# Side-chain changes in a minibinder against a DUF4390 protein

The target was a DUF4390 domain-containing protein from Candidatus Troglogloeales bacterium.

Target sequence: MRIRMVHLCLFFMVAVPGFAWAKDAQIKKIAVEITEEEIVVSFELENGFKRSITRDIQDGIEQDFYFYVVLNQKHRHWFYEEVAEKTIRYSVKYDTLKTGYTVRRFEGQDKVERVFDSQDAMRAFISQGQTIHLGPISLLKPDHRYQVWVKAQMKASHIPRDLERFLFFIPFLELDTPWAKSDSLYAPR

Starting binder sequence: SRIEEMAERLFRIFLRHMREVRREGYSLEMIRRFFRLFVRFLRRRGVSEGLIRRFAREFEEFLRELQ

This is the structural model for those sequences.
Amino acid sequence: MRIRMVHLCLFFMVAVPGFAWAKDAQIKKIAVEITEEEIVVSFELENGFKRSITRDIQDGIEQDFYFYVVLNQKHRHWFYEEVAEKTIRYSVKYDTLKTGYTVRRFEGQDKVERVFDSQDAMRAFISQGQTIHLGPISLLKPDHRYQVWVKAQMKASHIPRDLERFLFFIPFLELDTPWAKSDSLYAPR
Amino acid sequence: SRIEEMAERLFRIFLRHMREVRREGYSLEMIRRFFRLFVRFLRRRGVSEGLIRRFAREFEEFLRELQ
Repeated sequence: MRIRMVHLCLFFMVAVPGFAWAKDAQIKKIAVEITEEEIVVSFELENGFKRSITRDIQDGIEQDFYFYVVLNQKHRHWFYEEVAEKTIRYSVKYDTLKTGYTVRRFEGQDKVERVFDSQDAMRAFISQGQTIHLGPISLLKPDHRYQVWVKAQMKASHIPRDLERFLFFIPFLELDTPWAKSDSLYAPR
Repeated sequence: SRIEEMAERLFRIFLRHMREVRREGYSLEMIRRFFRLFVRFLRRRGVSEGLIRRFAREFEEFLRELQ
């Protein structure tokens, strides 16, 4: 049964490509600022709130947005070495009784909660003006080249682990952006 | 069509799995939420709204059986 179900889902995924033509979510406007003390990265998520994700949130299904931010050192022959990484998670829930969006932001041990009464404000908080303190400037070696890579992933949260075997279609609902890359940088002296 | 035939098979599997979810003690409201996610999956695969509406009617009958 499990093998048959996986084959059905894989065939269904491949055989119906029409949804692939919608505007895809992507990371845009990656800017890297190297101050005297630290590396700061900003970026925006474009088209992160597709109709399906918006409907899930409005139906009371908690939705997670992950931002993966990676500092890579560029080597010869297109080889890259990860130097630092940071993951930011947003959790979004619509409360029908309060008619509002509760958004929680997790960065390491830091947790921040905001409540929005408009969808536009909630979307802007998650999608626009992302600013990440990636690490100290000491991570950078003089005369070496670096690049920041950013990707987002959107998925439903709060699926009980013991039910995952019954919810075969959940992996096919996850949406990823491609990795987006900053301009190359040289470490300052 | 082949798409409709496949969607029908997946819907029957879904219902069988929701019987197991119910036996595990999860609420009918949780099962309704899982059906909404399943419908979104079907829509992304291009399943017609007519077929989805039929599945929704059958799903409501299924929920009455689970009470």

All structures and outcomes here were computed, so each verdict reflects a predicted interface score and not a measured affinity.

## The contact faces of binder helices 1 and 2

The first design made the change L37M in helix 2, which was predicted to be neutral. Leu37 had packed against target Ile61, Phe169, Ile170 and Leu173. Methionine reached target Ala156 and Ile159 but gave up Phe169, so the hydrophobic gains and losses may have cancelled. The starting sequence remained the working design.

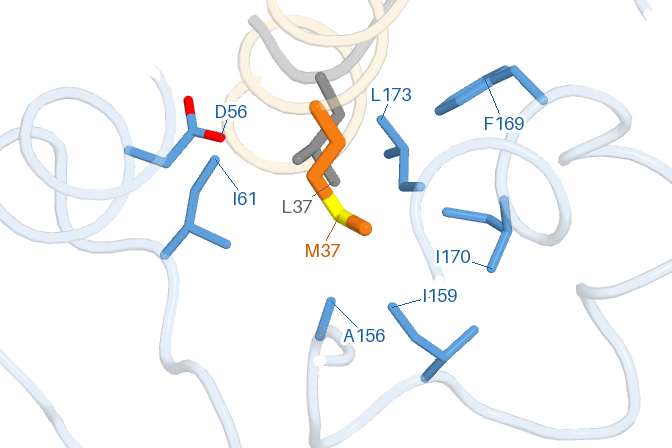
L37M, with the old side chain in gray, the new one in orange and target residues, including Ile61, Ala156, Ile159 and Phe169, in blue. Here and below, any dashes link polar atoms that lie close in one sampled model; the text goes by what most predictions agree on, which may be fewer bonds.

With F14I, in helix 1, the modelled interface deteriorated. Phe14 had rested on target Phe169, and the variant could not be placed reliably on the target. A shorter, branched side chain may have been a poor substitute in that aromatic pairing, and phenylalanine was kept.

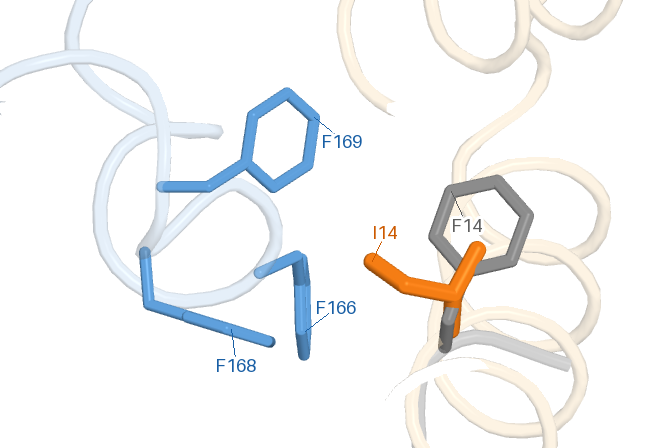
F14I beside target Phe166, Phe168 and Phe169.

R40G, in helix 2, was predicted to strengthen binding. Arg40 had contacted target Ser52 and Leu173 and formed a salt bridge with Asp56, whereas glycine only grazed this surface. Binder Arg44 took over both the Ser52 contact and the salt bridge, suggesting that removing one arginine made room for a better placed one a turn away. The change entered the working design.

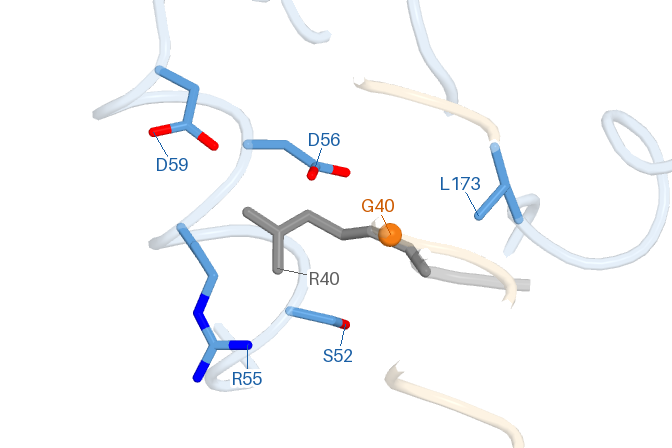
R40G with target Ser52, Asp56 and Leu173.

Predicted affinity was essentially unchanged by I13R in helix 1. Both side chains lay against target Phe168, presumably because the aliphatic stem of arginine could stand in for isoleucine. The added charge found no partner, and binder Arg44 lost a hydrogen bond to target Ser52. Ile13 was retained.

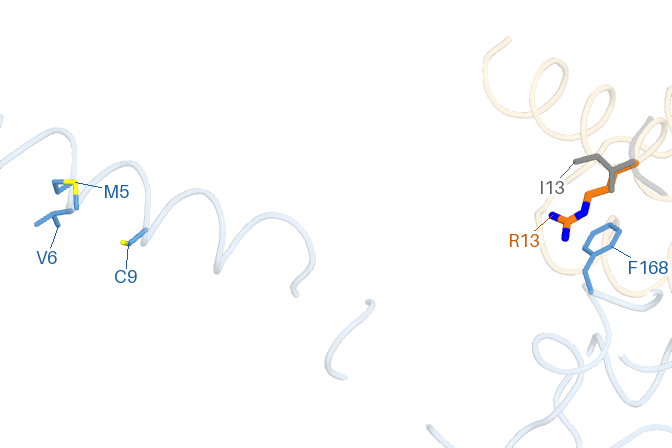
I13R near target Met5, Val6, Cys9 and Phe168.

## Helix 2 and the facing target loops and helices

The design carrying R33Y was superior by the score. Arg33 had made no consistent contact with the target, while tyrosine formed a hydrogen bond to the backbone of target Ser157, in a loop. Its rigid ring may have presented a polar group more steadily than the flexible arginine could. Binder Met6 also gained packing against target Phe11, and binder Leu10 against target Leu8 and Phe12. R33Y was carried forward with R40G.

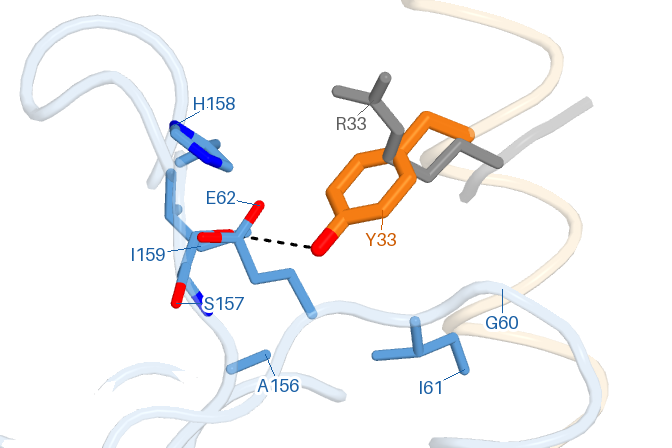
R33Y among target Ile61, Glu62, Ser157 and His158.

R44I, further along helix 2, lowered predicted affinity. Arg44 had packed against target Ser52 and Leu173, paired with Asp56 and donated a hydrogen bond to the Leu173 backbone. Isoleucine kept only the Ser52 contact. The site appeared to need the reach and positive charge of arginine, which stayed in place.

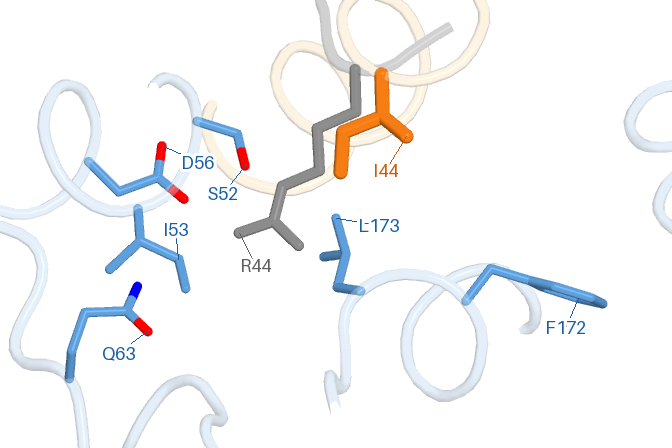
R44I with target Ser52, Asp56 and Leu173.

L37M was tried again, now alongside Tyr33 and Gly40, and the modelled interface improved. Methionine kept all of leucine's target partners, this time including Phe169, and added Ala156 and Ile159. Nearby, binder Tyr33 and Arg36 gained hydrogen bonds to the backbones of target Glu62 and Asp59, respectively. The longer, flexible side chain apparently fitted this hydrophobic patch better once its neighbours had changed, although the parts played by Tyr33 and Gly40 could not be separated. Met37 joined the working design.

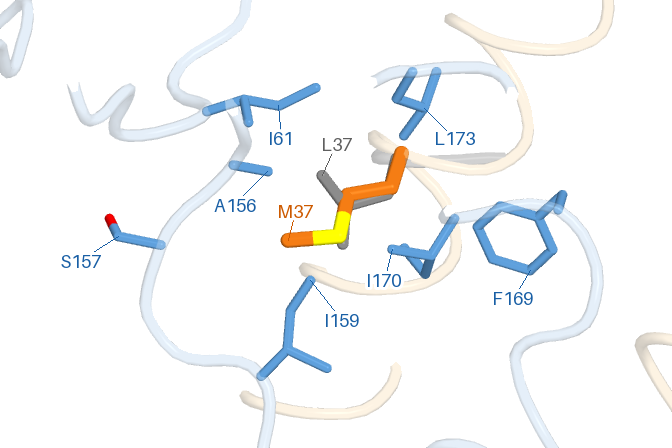
L37M among target Ile61, Ala156, Ile159, Phe169, Ile170 and Leu173.

## The C-terminal end of helix 1

V21I left the score about level. Isoleucine touched the same target residues as valine, Leu163 and Phe166, so the extra carbon seemed to be accommodated without reaching anything new. The working design kept Val21.

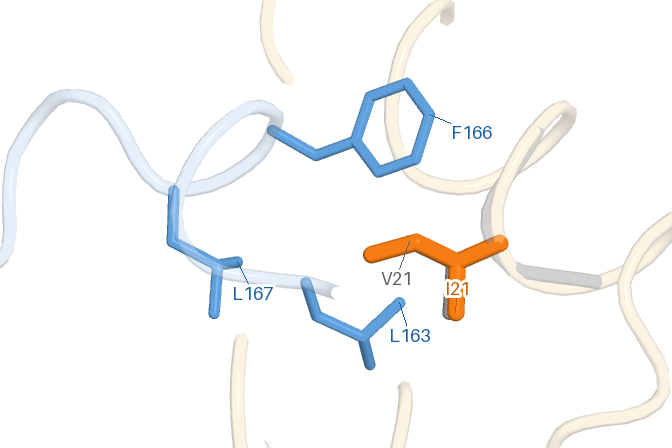
V21I near target Leu163, Phe166 and Leu167, with the old binder overlaid on the new pose.

The change E24R was predicted to be neutral. Glu24 had formed a salt bridge with target Arg165 while lying close to the like charge of Asp162. Arginine instead sat near the like charge of target Arg165 and leaned on Phe166, which binder Val21 no longer touched. With opposite target charges side by side, either binder charge probably met some repulsion. The change was not adopted.

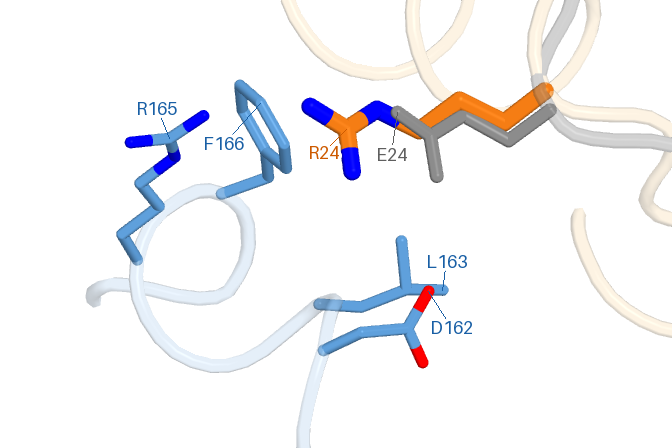
E24R beside target Asp162, Arg165 and Phe166.

For V21F, predicted affinity was much lower. Valine had fitted against target Leu163 and Phe166, but the variant yielded no dependable binding arrangement from which to read contacts. Since isoleucine had been tolerated, the likeliest inference was that an aromatic ring exceeded the available space. Val21 again remained.

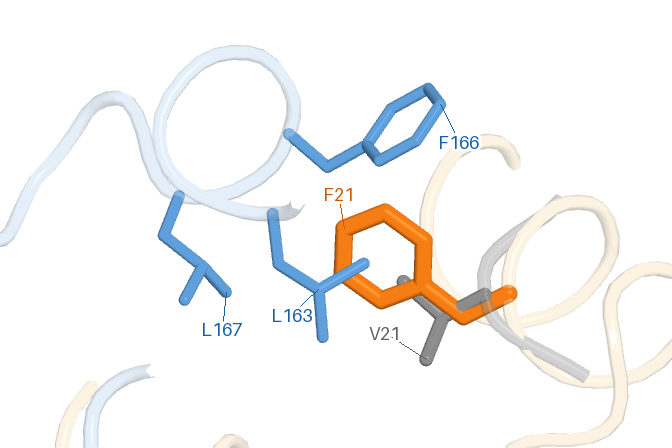
V21F near target Leu163, Phe166 and Leu167, with the variant overlaid on the earlier design's pose.

## Charged and aromatic positions along helix 2

R43E was predicted to be strongly deleterious. Arg43 had lain against target Arg55, despite their like charges, and formed a salt bridge with target Asp59. Glutamate paired with Arg55 instead, but the binder shifted: its Tyr33 lost the hydrogen bond to target Glu62, and its Phe34 left target Pro160. Relieving an apparent repulsion thus seemed to cost more than it returned, even though binder Arg44 regained a hydrogen bond to the target Leu173 backbone. The change was discarded.

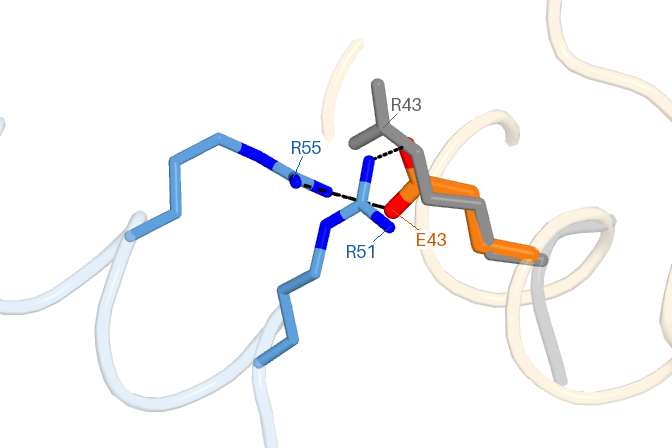
R43E with target Arg51 and Arg55, the old binder overlaid on the new pose.

With F34S, the modelled interface deteriorated sharply. Phe34 had covered target Pro160, Leu163 and Leu167, whereas serine made only glancing contact in this region. Binder Met37 also lost its packing against target Ala156. A small polar side chain probably left the hydrophobic surface poorly covered, and the working design kept Phe34.

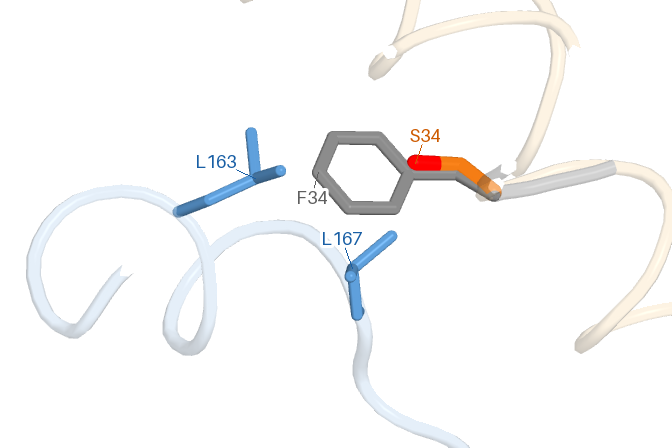
F34S beside target Leu163 and Leu167, with the old binder overlaid on the new pose.

The Y33N design was far inferior by the score. In the working design, Tyr33 packed against target Ile61 and hydrogen-bonded to the backbones of Glu62 and Ser157. Asparagine held no lasting contact, and the links from binder Arg36 to target Asp59 and from binder Met37 to target Leu173 also disappeared. Although able to form hydrogen bonds, asparagine was probably too short to span these target loops and offered no ring for packing. Tyr33 was retained.

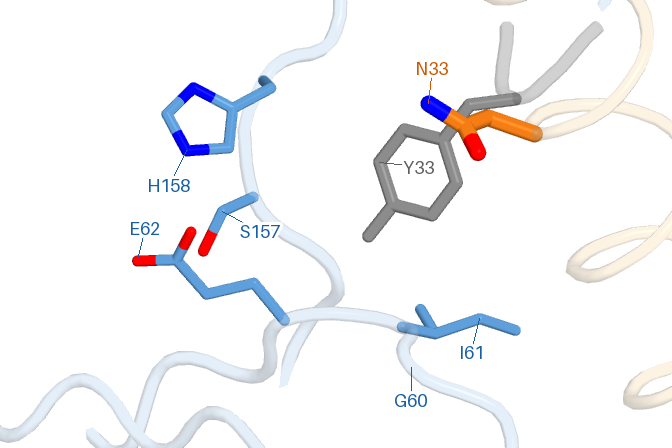
Y33N among target Gly60, Ile61, Glu62 and Ser157.

R43H was predicted to weaken binding. Histidine stayed against target Arg55 and hydrogen-bonded to it, but the salt bridge to target Asp59 was gone. Both replacements tried at this position had gained a polar contact with Arg55 while losing Asp59, which suggested that the bridge outweighed the nearby like charge. Arg43 stayed in the working design.

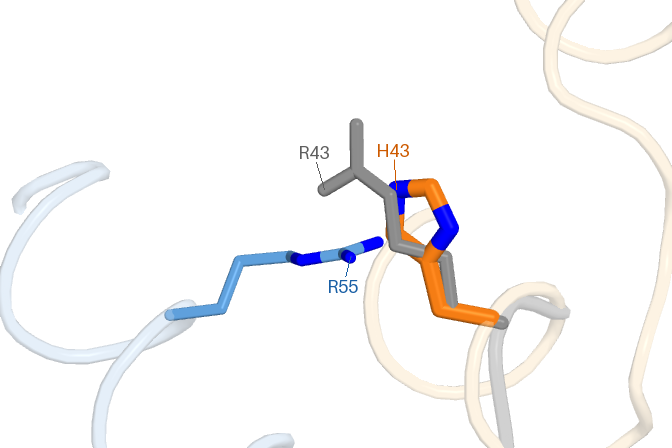
R43H next to target Arg55, with the old binder overlaid on the new pose.

Predicted affinity fell steeply with R44L. Like isoleucine before it, leucine touched only target Ser52, giving up the Asp56 salt bridge and the Leu173 contact. Binder Met37 also parted from target Leu173. This supported the inference that a hydrophobic side chain alone could not replace Arg44, which was kept.

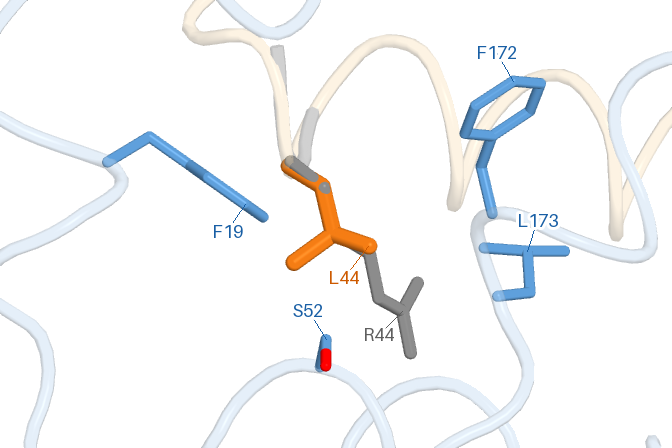
R44L near target Ser52, Phe172 and Leu173, with the old binder overlaid on the new pose.

R45K made no appreciable difference to the score. Arg45 had only brushed target Phe172, while lysine packed against Phe12, Val16 and Phe172 and preserved the positive charge. The contacts did not explain why this added packing brought no gain. The change was not carried forward.

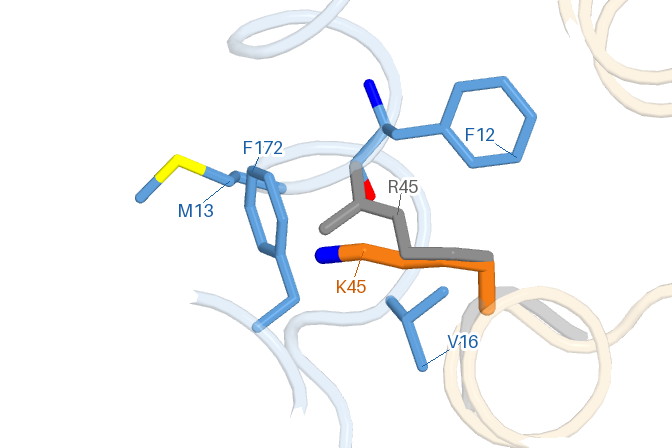
R45K with target Phe12, Val16 and Phe172, the old binder overlaid on the new pose.

F38R was predicted to weaken binding greatly. Phe38 had sat against target Phe168 and Phe169, and with arginine the binder's position on the target became uncertain. Replacing a ring with a charged group in this aromatic cluster probably sacrificed packing and incurred a desolvation cost, though no reliable structure could confirm this. Phe38 was retained.

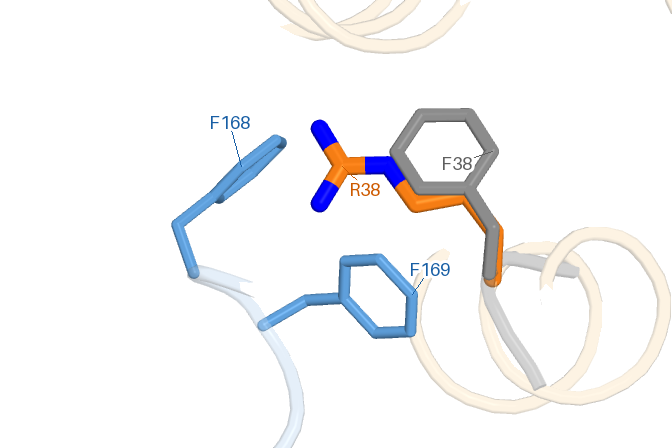
F38R beside target Phe168 and Phe169, with the variant overlaid on the earlier design's pose.

## The interface as a whole

The best design combined R33Y, L37M and R40G. It was far superior to the starting binder by the score, and its interface was predicted with confidence.

Final binder sequence: SRIEEMAERLFRIFLRHMREVRREGYSLEMIRYFFRMFVGFLRRRGVSEGLIRRFAREFEEFLRELQ

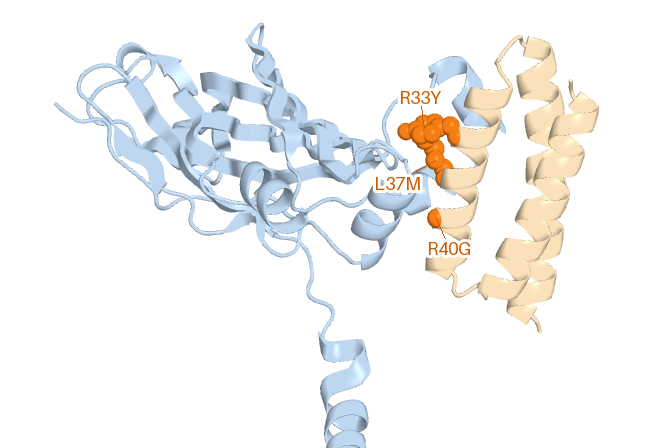
The final complex, with the target in pale blue, the binder in pale orange and the side chains that differ from the start as orange spheres.

The predictions favored a hydrophobic centre on the binder: Phe14 and Phe38 against the target's Phe168–Phe169 patch, and Phe34 over target Pro160, Leu163 and Leu167. A flexible methionine at binder position 37 extended this packing to target Ala156 and Ile159, but helped only in the design that already carried Tyr33 and Gly40. Binder position 21 suited a compact aliphatic residue, either valine or isoleucine.

Around that centre, the models preferred long side chains with specific polar partners. Binder Tyr33 spanned the target backbone at Glu62 and Ser157, while binder Arg43 and Arg44 paired with target Asp59 and Asp56, respectively. Glycine at binder position 40 apparently left room for the latter bridge. Binder positions 13, 24 and 45 accepted the changes tried without predicted benefit.

On the binder, the predictions argued against trading the contact aromatics for smaller or charged residues, placing a bulky ring at position 21, putting an aliphatic residue at position 44, or giving up the salt bridge at position 43 to relieve a neighbouring like charge.